# A Nanobody Against a bAvd-like Helical Surface

A methionine near the end of a helix is the most distinctive residue of this site, its flexible, nonpolar side chain lying between two glycines in the sequence. It belongs to the target, a bAvd-like domain-containing protein from Anaerolineae, possibly represented here by a single domain. All structures and effects on binding are computed predictions, presumably reasonable, and none is a measurement.

Target sequence: MEESPIFTKTYDLLLWLIPATMKFPKEQRFVLAKRIQDTAFDFQEALLAAGMGMERTQRLQDADVLLRKLQVYIRMSVNLKFITVRQYEHVSKMTVEIGKILGGWRKKAGV

Starting nanobody (VHH): QVQLQESGGGLVQAGGSLRLSCAASGRTSSIILTGWFRQAPGKEREFVAAIDRPGTLTKYVDSVKGRFTISRDNSKNTVYLEMNSLKPEDTAVYYCGAIVRLSYNLLRPENFKYWGQGTQVTVSS

Numbering runs sequentially along each chain and follows no antibody scheme. The methionine is target M52, initially touched by binder L33 in CDR1, L57 and K59 in CDR2, and L106 and L107 in CDR3. Every substitution is made in the binder, and each candidate is built from, and compared with, the best design so far.

## CDR2 and CDR3 along the target helix

With D52R and K59R, predicted affinity is seemingly far lower than at the start. Binder D52 rests against target L48, while binder K59 lies on target M52 and M54 and hydrogen-bonds to the backbone of M52 and G53. The candidate has no reliable pose. Arginine may be too bulky in either place, but the substitutions cannot be judged separately.

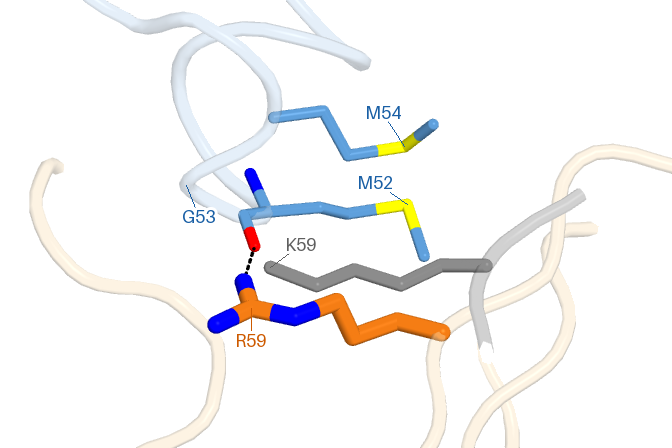
K59R beside target M52, G53 and M54, with the old side chain gray, the new one orange and target residues blue. In every panel, a dashed line is a polar contact in that particular model; the text counts only contacts that most of the models share.

L106W with N111D greatly weakens predicted binding. Binder L106 forms a backbone hydrogen bond with target G51 and lies over G51 and M52, whereas N111 only grazes target M1. No dependable complex emerges. An indole might not fit so close to the target backbone, although the added charge could also contribute.

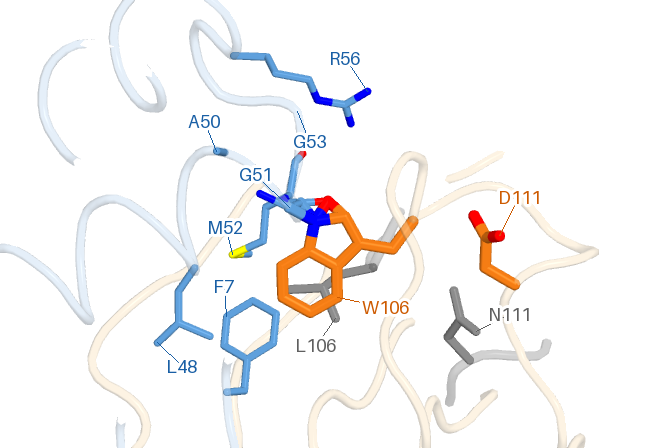
L106W and N111D, with target G51, M52 and nearby residues.

The Y104L candidate's modelled engagement with the target likely fades. Binder Y104 lies against target R56, W105 and K108, and its backbone hydrogen-bonds to R56. With leucine, the pose becomes uncertain. A flat aromatic ring plausibly suits tryptophan and long cationic side chains better than a branched aliphatic group does.

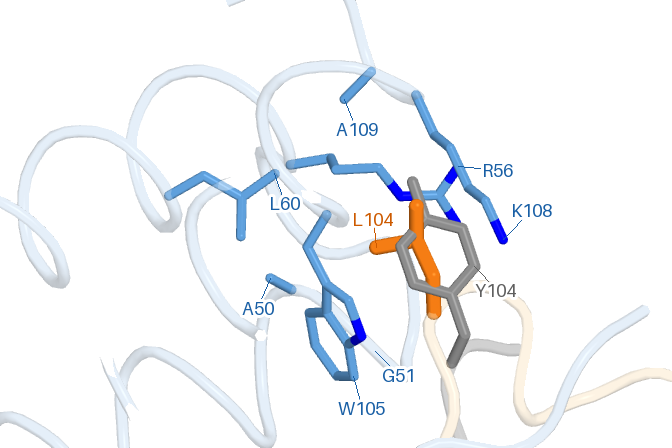
Y104L near target R56, W105 and K108.

Swapped into the starting design, S103W and Y104V impair predicted binding. Binder S103 only skims target E2, S4, G51 and W105, and valine removes the neighbouring ring from R56, W105 and K108. The placement is again unreliable, consistent with a preference for an aromatic at binder 104, though the new tryptophan confounds the comparison.

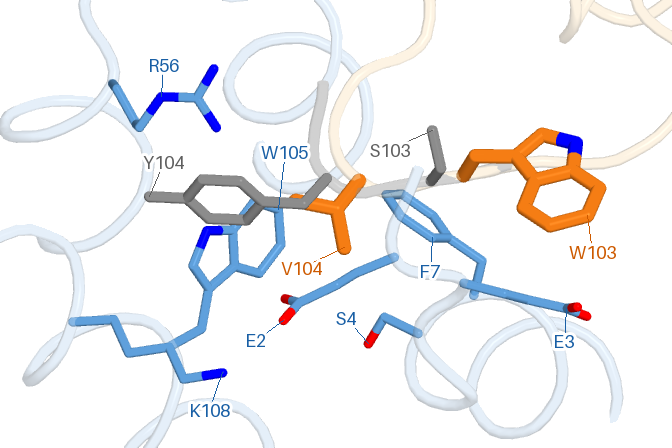
S103W and Y104V, with target E2, S4, R56, W105 and K108.

Predicted affinity after R101Y and L102R is sharply reduced. Binder R101 originally meets target E3, and L102 meets target F7, but the candidate finds no trustworthy pose. Putting a charge into a hydrophobic contact is a plausible cause, though the tyrosine may share responsibility. The starting design remains the best so far.

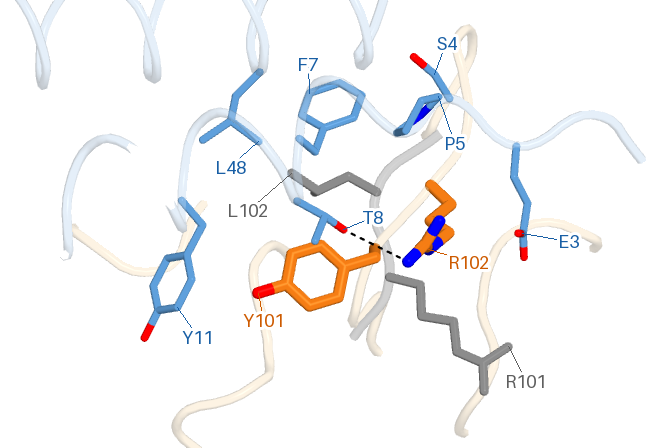
R101Y and L102R near target E3, F7 and L48.

## The hydrophobic patch at target F7 and L48

With D52S, computed affinity is seemingly higher, and the substitution is carried forward. The binder's aspartate presses against target L48, whereas serine hardly reaches it. Since contact diminishes, the benefit may come from no longer stripping water from a carboxylate beside a nonpolar side chain.

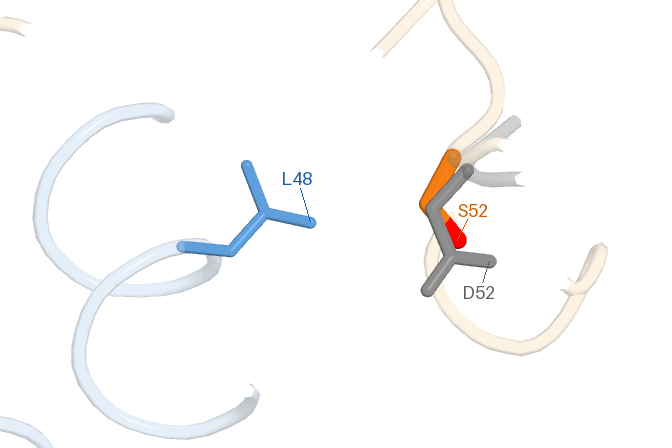
D52S beside target L48.

L102F with L106M improves predicted binding, and both are kept. In the serine-bearing design, binder L102 contacts target F7, L47, L48 and W105 and shares a backbone hydrogen bond with S4. Phenylalanine preserves all of this and also reaches I6. Binder M106 retains leucine's contacts with target G51 and M52, including the backbone bond. Elsewhere, binder I32 leaves target F7, and Y104 no longer packs against A109. Fuller coverage of the patch by the ring is an attractive explanation, but the pair shares the credit.

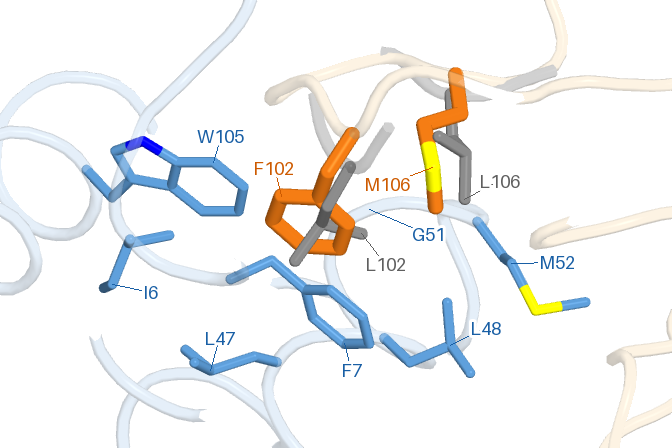
L102F and L106M among target I6, F7, L47, L48, G51, M52 and W105.

The F102I candidate's predicted engagement likely fades. Isoleucine still touches target F7, L48 and W105 but gives up I6, L47 and the backbone bond to S4. Binder R101 loses its salt bridge and packing with target E3, and N111 leaves M1, while the I32 contact with F7 and the Y104 contact with A109 return. The smaller, β-branched side chain apparently holds the target's N-terminal segment less well.

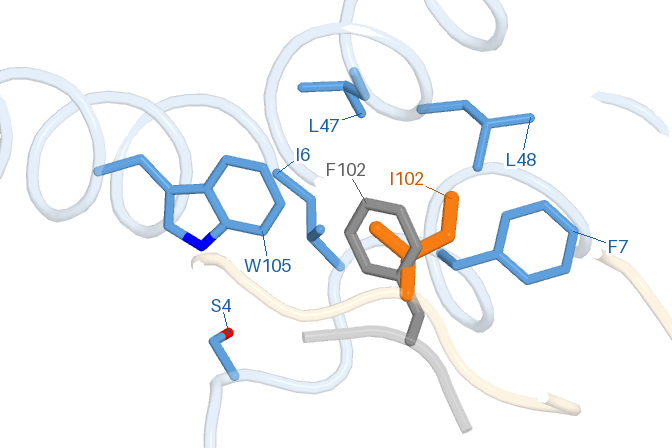
F102I with target S4, I6, F7, L47, L48 and W105.

Introduced together, F102I and Y104F impair modelled binding. Isoleucine again forfeits target I6, L47 and the S4 bond. Binder F104 keeps its hold on target R56, W105 and K108 and rests against A109, but cannot make tyrosine's hydrogen bond to the A109 backbone. Because F102I is unfavorable alone, the cost of removing the hydroxyl is unresolved. Neither substitution is kept.

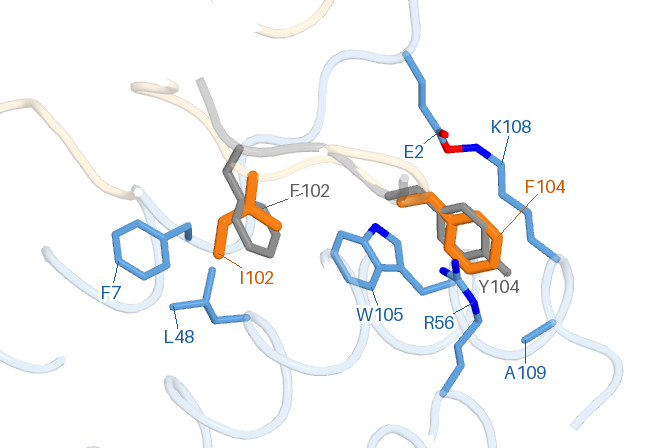
F102I and Y104F, with target F7, L48, R56, W105, K108 and A109.

## Around target M52, E45 and E3

Predicted affinity after L33I and T56I is essentially unchanged, and the pair is not adopted. Binder I33 covers target M52 as leucine does. Binder I56 only brushes target E45, losing threonine's hydrogen bond, while binder S52 settles against L48. The bond to E45 appears dispensable, perhaps because water can replace it.

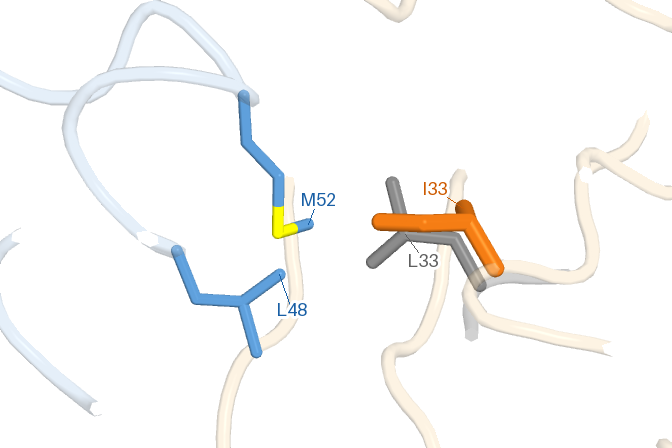
L33I beside target L48 and M52.

With A50F and R101I, computed affinity is seemingly lower. Binder F50 makes no more than alanine's glancing contact with target M52. I101 still touches target E3 but cannot form a salt bridge, and binder K59 loses its hydrogen bond to the G53 backbone. Either unproductive bulk or a nonpolar group beside a carboxylate could be responsible.

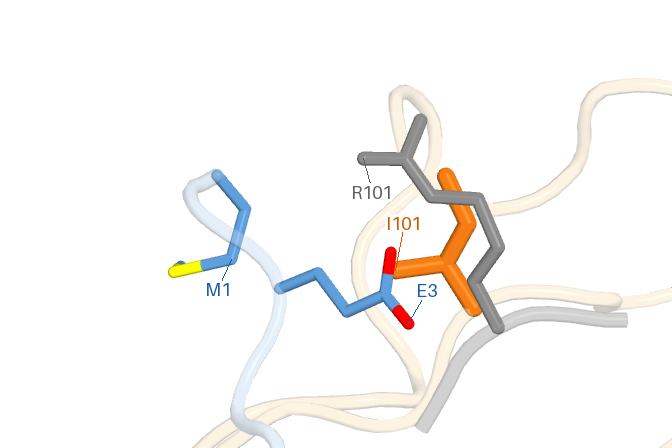
R101I near target M1 and E3.

T56S has no appreciable effect on predicted binding, so threonine stays. Serine preserves the hydrogen bond to target E45, suggesting that threonine's methyl group contributes little.

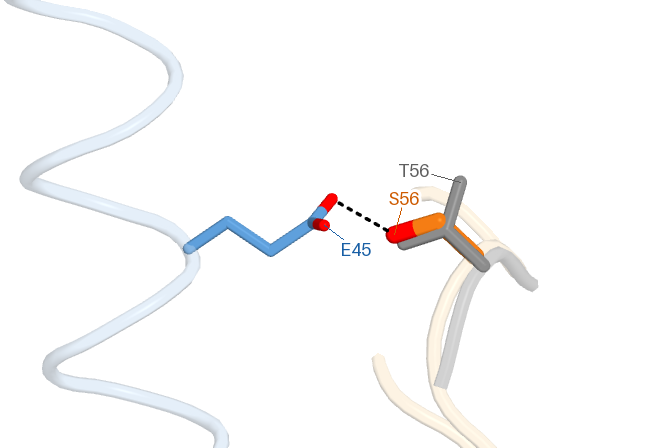
T56S beside target E45.

The R101N candidate's modelled engagement likely remains steady, and arginine is retained. Asparagine stays against target E3 without the salt bridge. That ion pair therefore seems to add little, and its loss alone is unlikely to explain the result for A50F with R101I.

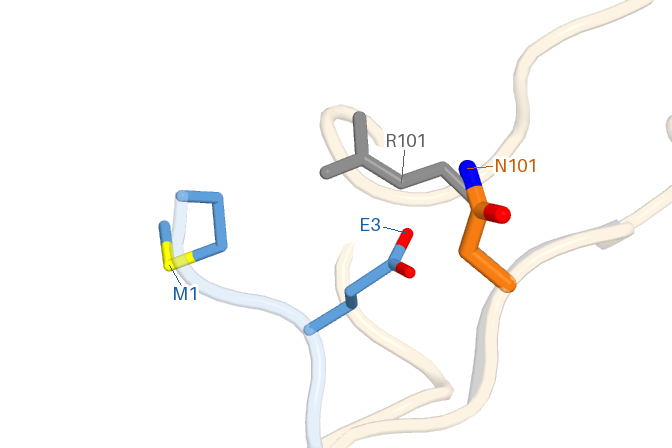
R101N near target M1 and E3.

Swapped into the best design so far, L57R severely impairs predicted binding. Binder L57 nestles among target E45, L48, A49, M52 and M54. Arginine keeps those contacts and adds a salt bridge to E45, but brings its charge close to target R59. Repulsion, together with the cost of placing a charge among nonpolar residues, probably outweighs the new ion pair.

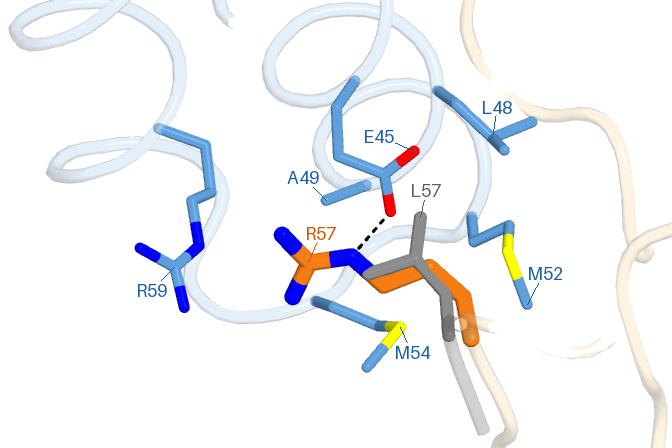
L57R among target E45, L48, A49, M52, M54 and R59.

Predicted affinity after T56K and L107M is about the same, and neither is carried forward. Binder K56 trades a hydrogen bond for packing and a salt bridge with target E45, while M107 replaces leucine against target M52. Binder K59 loses its bond to G53. Once more, pairing charges with E45 brings no evident net gain.

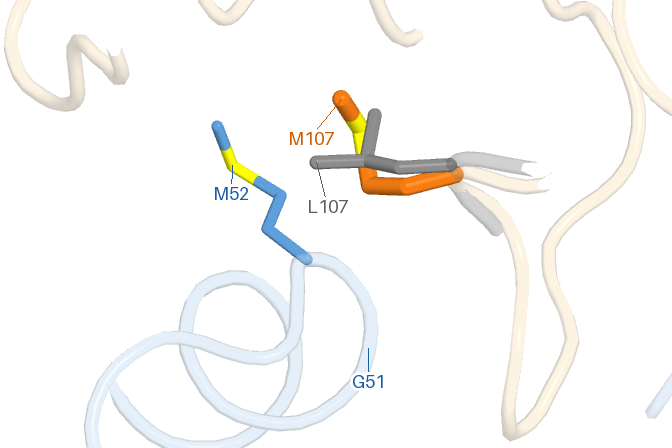
L107M beside target G51 and M52.

With L33I alone, computed affinity is seemingly no different, so leucine stays. Isoleucine maintains the contact with target M52 and also reaches L48. Either aliphatic isomer appears adequate here.

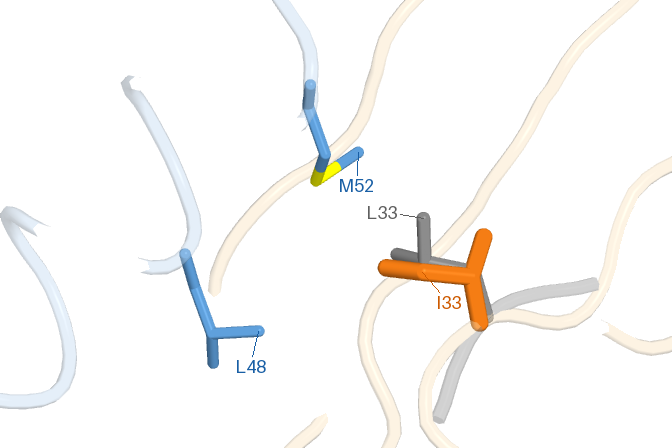
L33I with target L48 and M52.

## The base of CDR3 and the surrounding contacts

I99V with K113D improves predicted binding, and both enter the best design so far. Neither position has a persistent target contact before or after, although binder S52 now packs against target L48. The contacts do not really explain the gain, which might reflect a change in the shape or overall charge of CDR3.

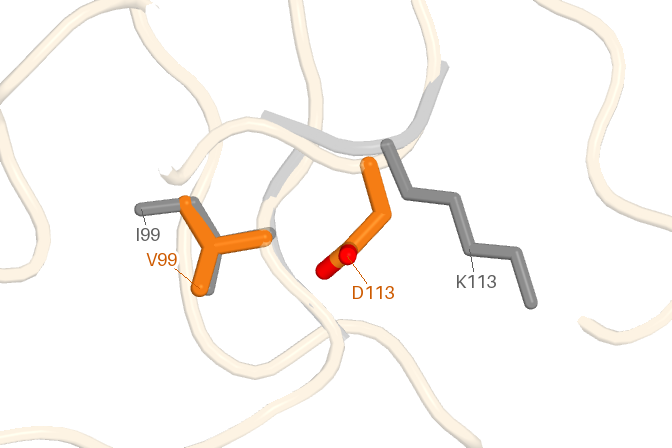
I99V and K113D, with no target residue near enough to be drawn.

The predicted engagement of the candidate carrying L57R and S103F likely fades dramatically. Binder R57 again pairs with target E45 and approaches target R59, this time also losing L48. Binder F103 extends serine's contact with target M1 to E2 and E3, while binder K59 loses its bond to G53. The arginine probably suffices to explain the decline, leaving the phenylalanine's effect unknown.

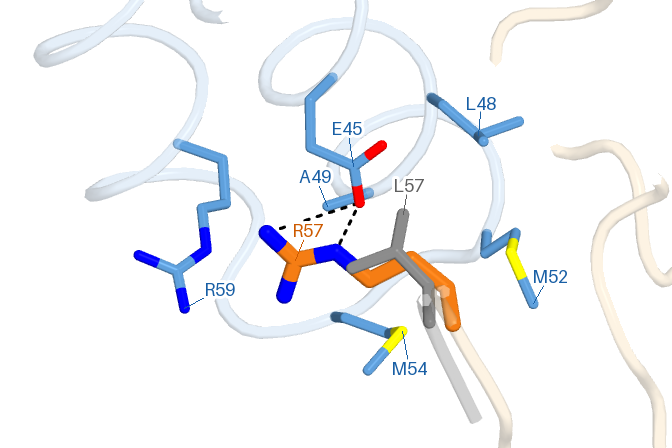
L57R with target E45, L48, A49, M52, M54 and R59.

Made together, I32M and R101Q impair modelled binding. Binder I32 only skirts target L48, whereas methionine lies against F7, and Q101 stays on target E3 as arginine does. Contact with L48 is gained by binder M106 and lost by S52. These exchanges offer no clear explanation, and both substitutions are set aside.

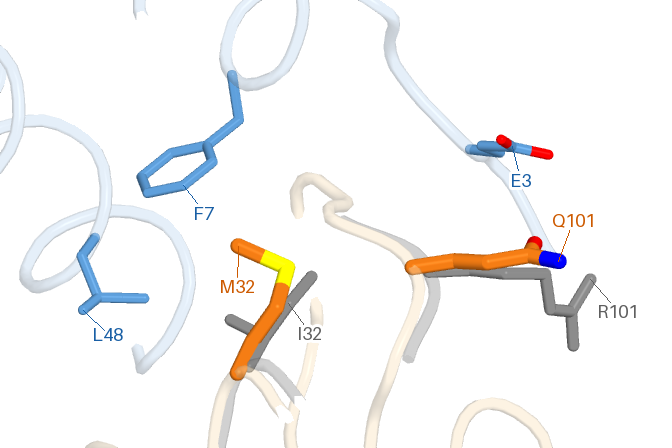
I32M and R101Q near target E3, F7 and L48.

## The complete interface

The best design overall carries D52S, I99V, L102F, L106M and K113D. It is predicted to bind far better than the starting nanobody, with a confidently modelled interface.

Final sequence: QVQLQESGGGLVQAGGSLRLSCAASGRTSSIILTGWFRQAPGKEREFVAAISRPGTLTKYVDSVKGRFTISRDNSKNTVYLEMNSLKPEDTAVYYCGAVVRFSYNMLRPENFDYWGQGTQVTVSS

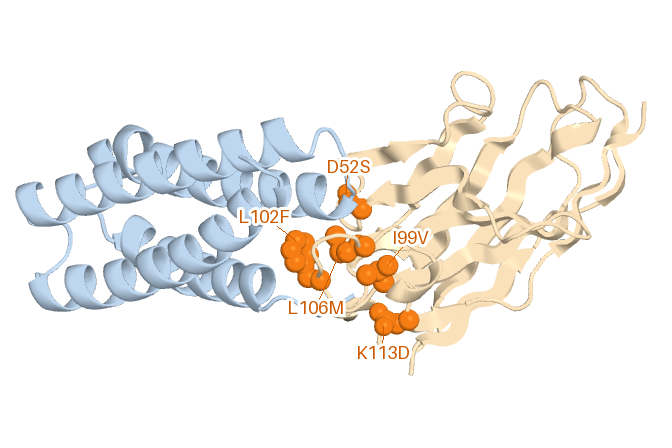
The final complex, with the target pale blue, the binder pale orange and side chains that differ from the start as orange spheres.

The predictions favor aromatic residues at two CDR3 positions: phenylalanine at binder 102, against target I6, F7, L47, L48 and W105, and tyrosine at 104, against target R56, W105 and K108. Backbone hydrogen bonds from binder 102, 104 and 106 to target S4, R56 and G51 accompany this packing, with methionine at 106 in the favored design.

Around target L48 and M52, the predictions favor leucine at binder 57, a small uncharged residue at 52 and medium nonpolar side chains at 33 and 107. Binder K59 remains bonded to the target backbone at M52 and G53. Binder 56 is permissive, 101 accepts asparagine as well as arginine, and V99 with D113 seems to help indirectly.

The predictions argue against arginine at binder 57, aspartate at 52, isoleucine at 102 and leucine at 104. Tryptophan at 106 and arginine at 52, 59 or 102 are also suspect, though each appears only in combination. Overall, they favor well-fitted nonpolar packing over salt bridges to target E3 or E45.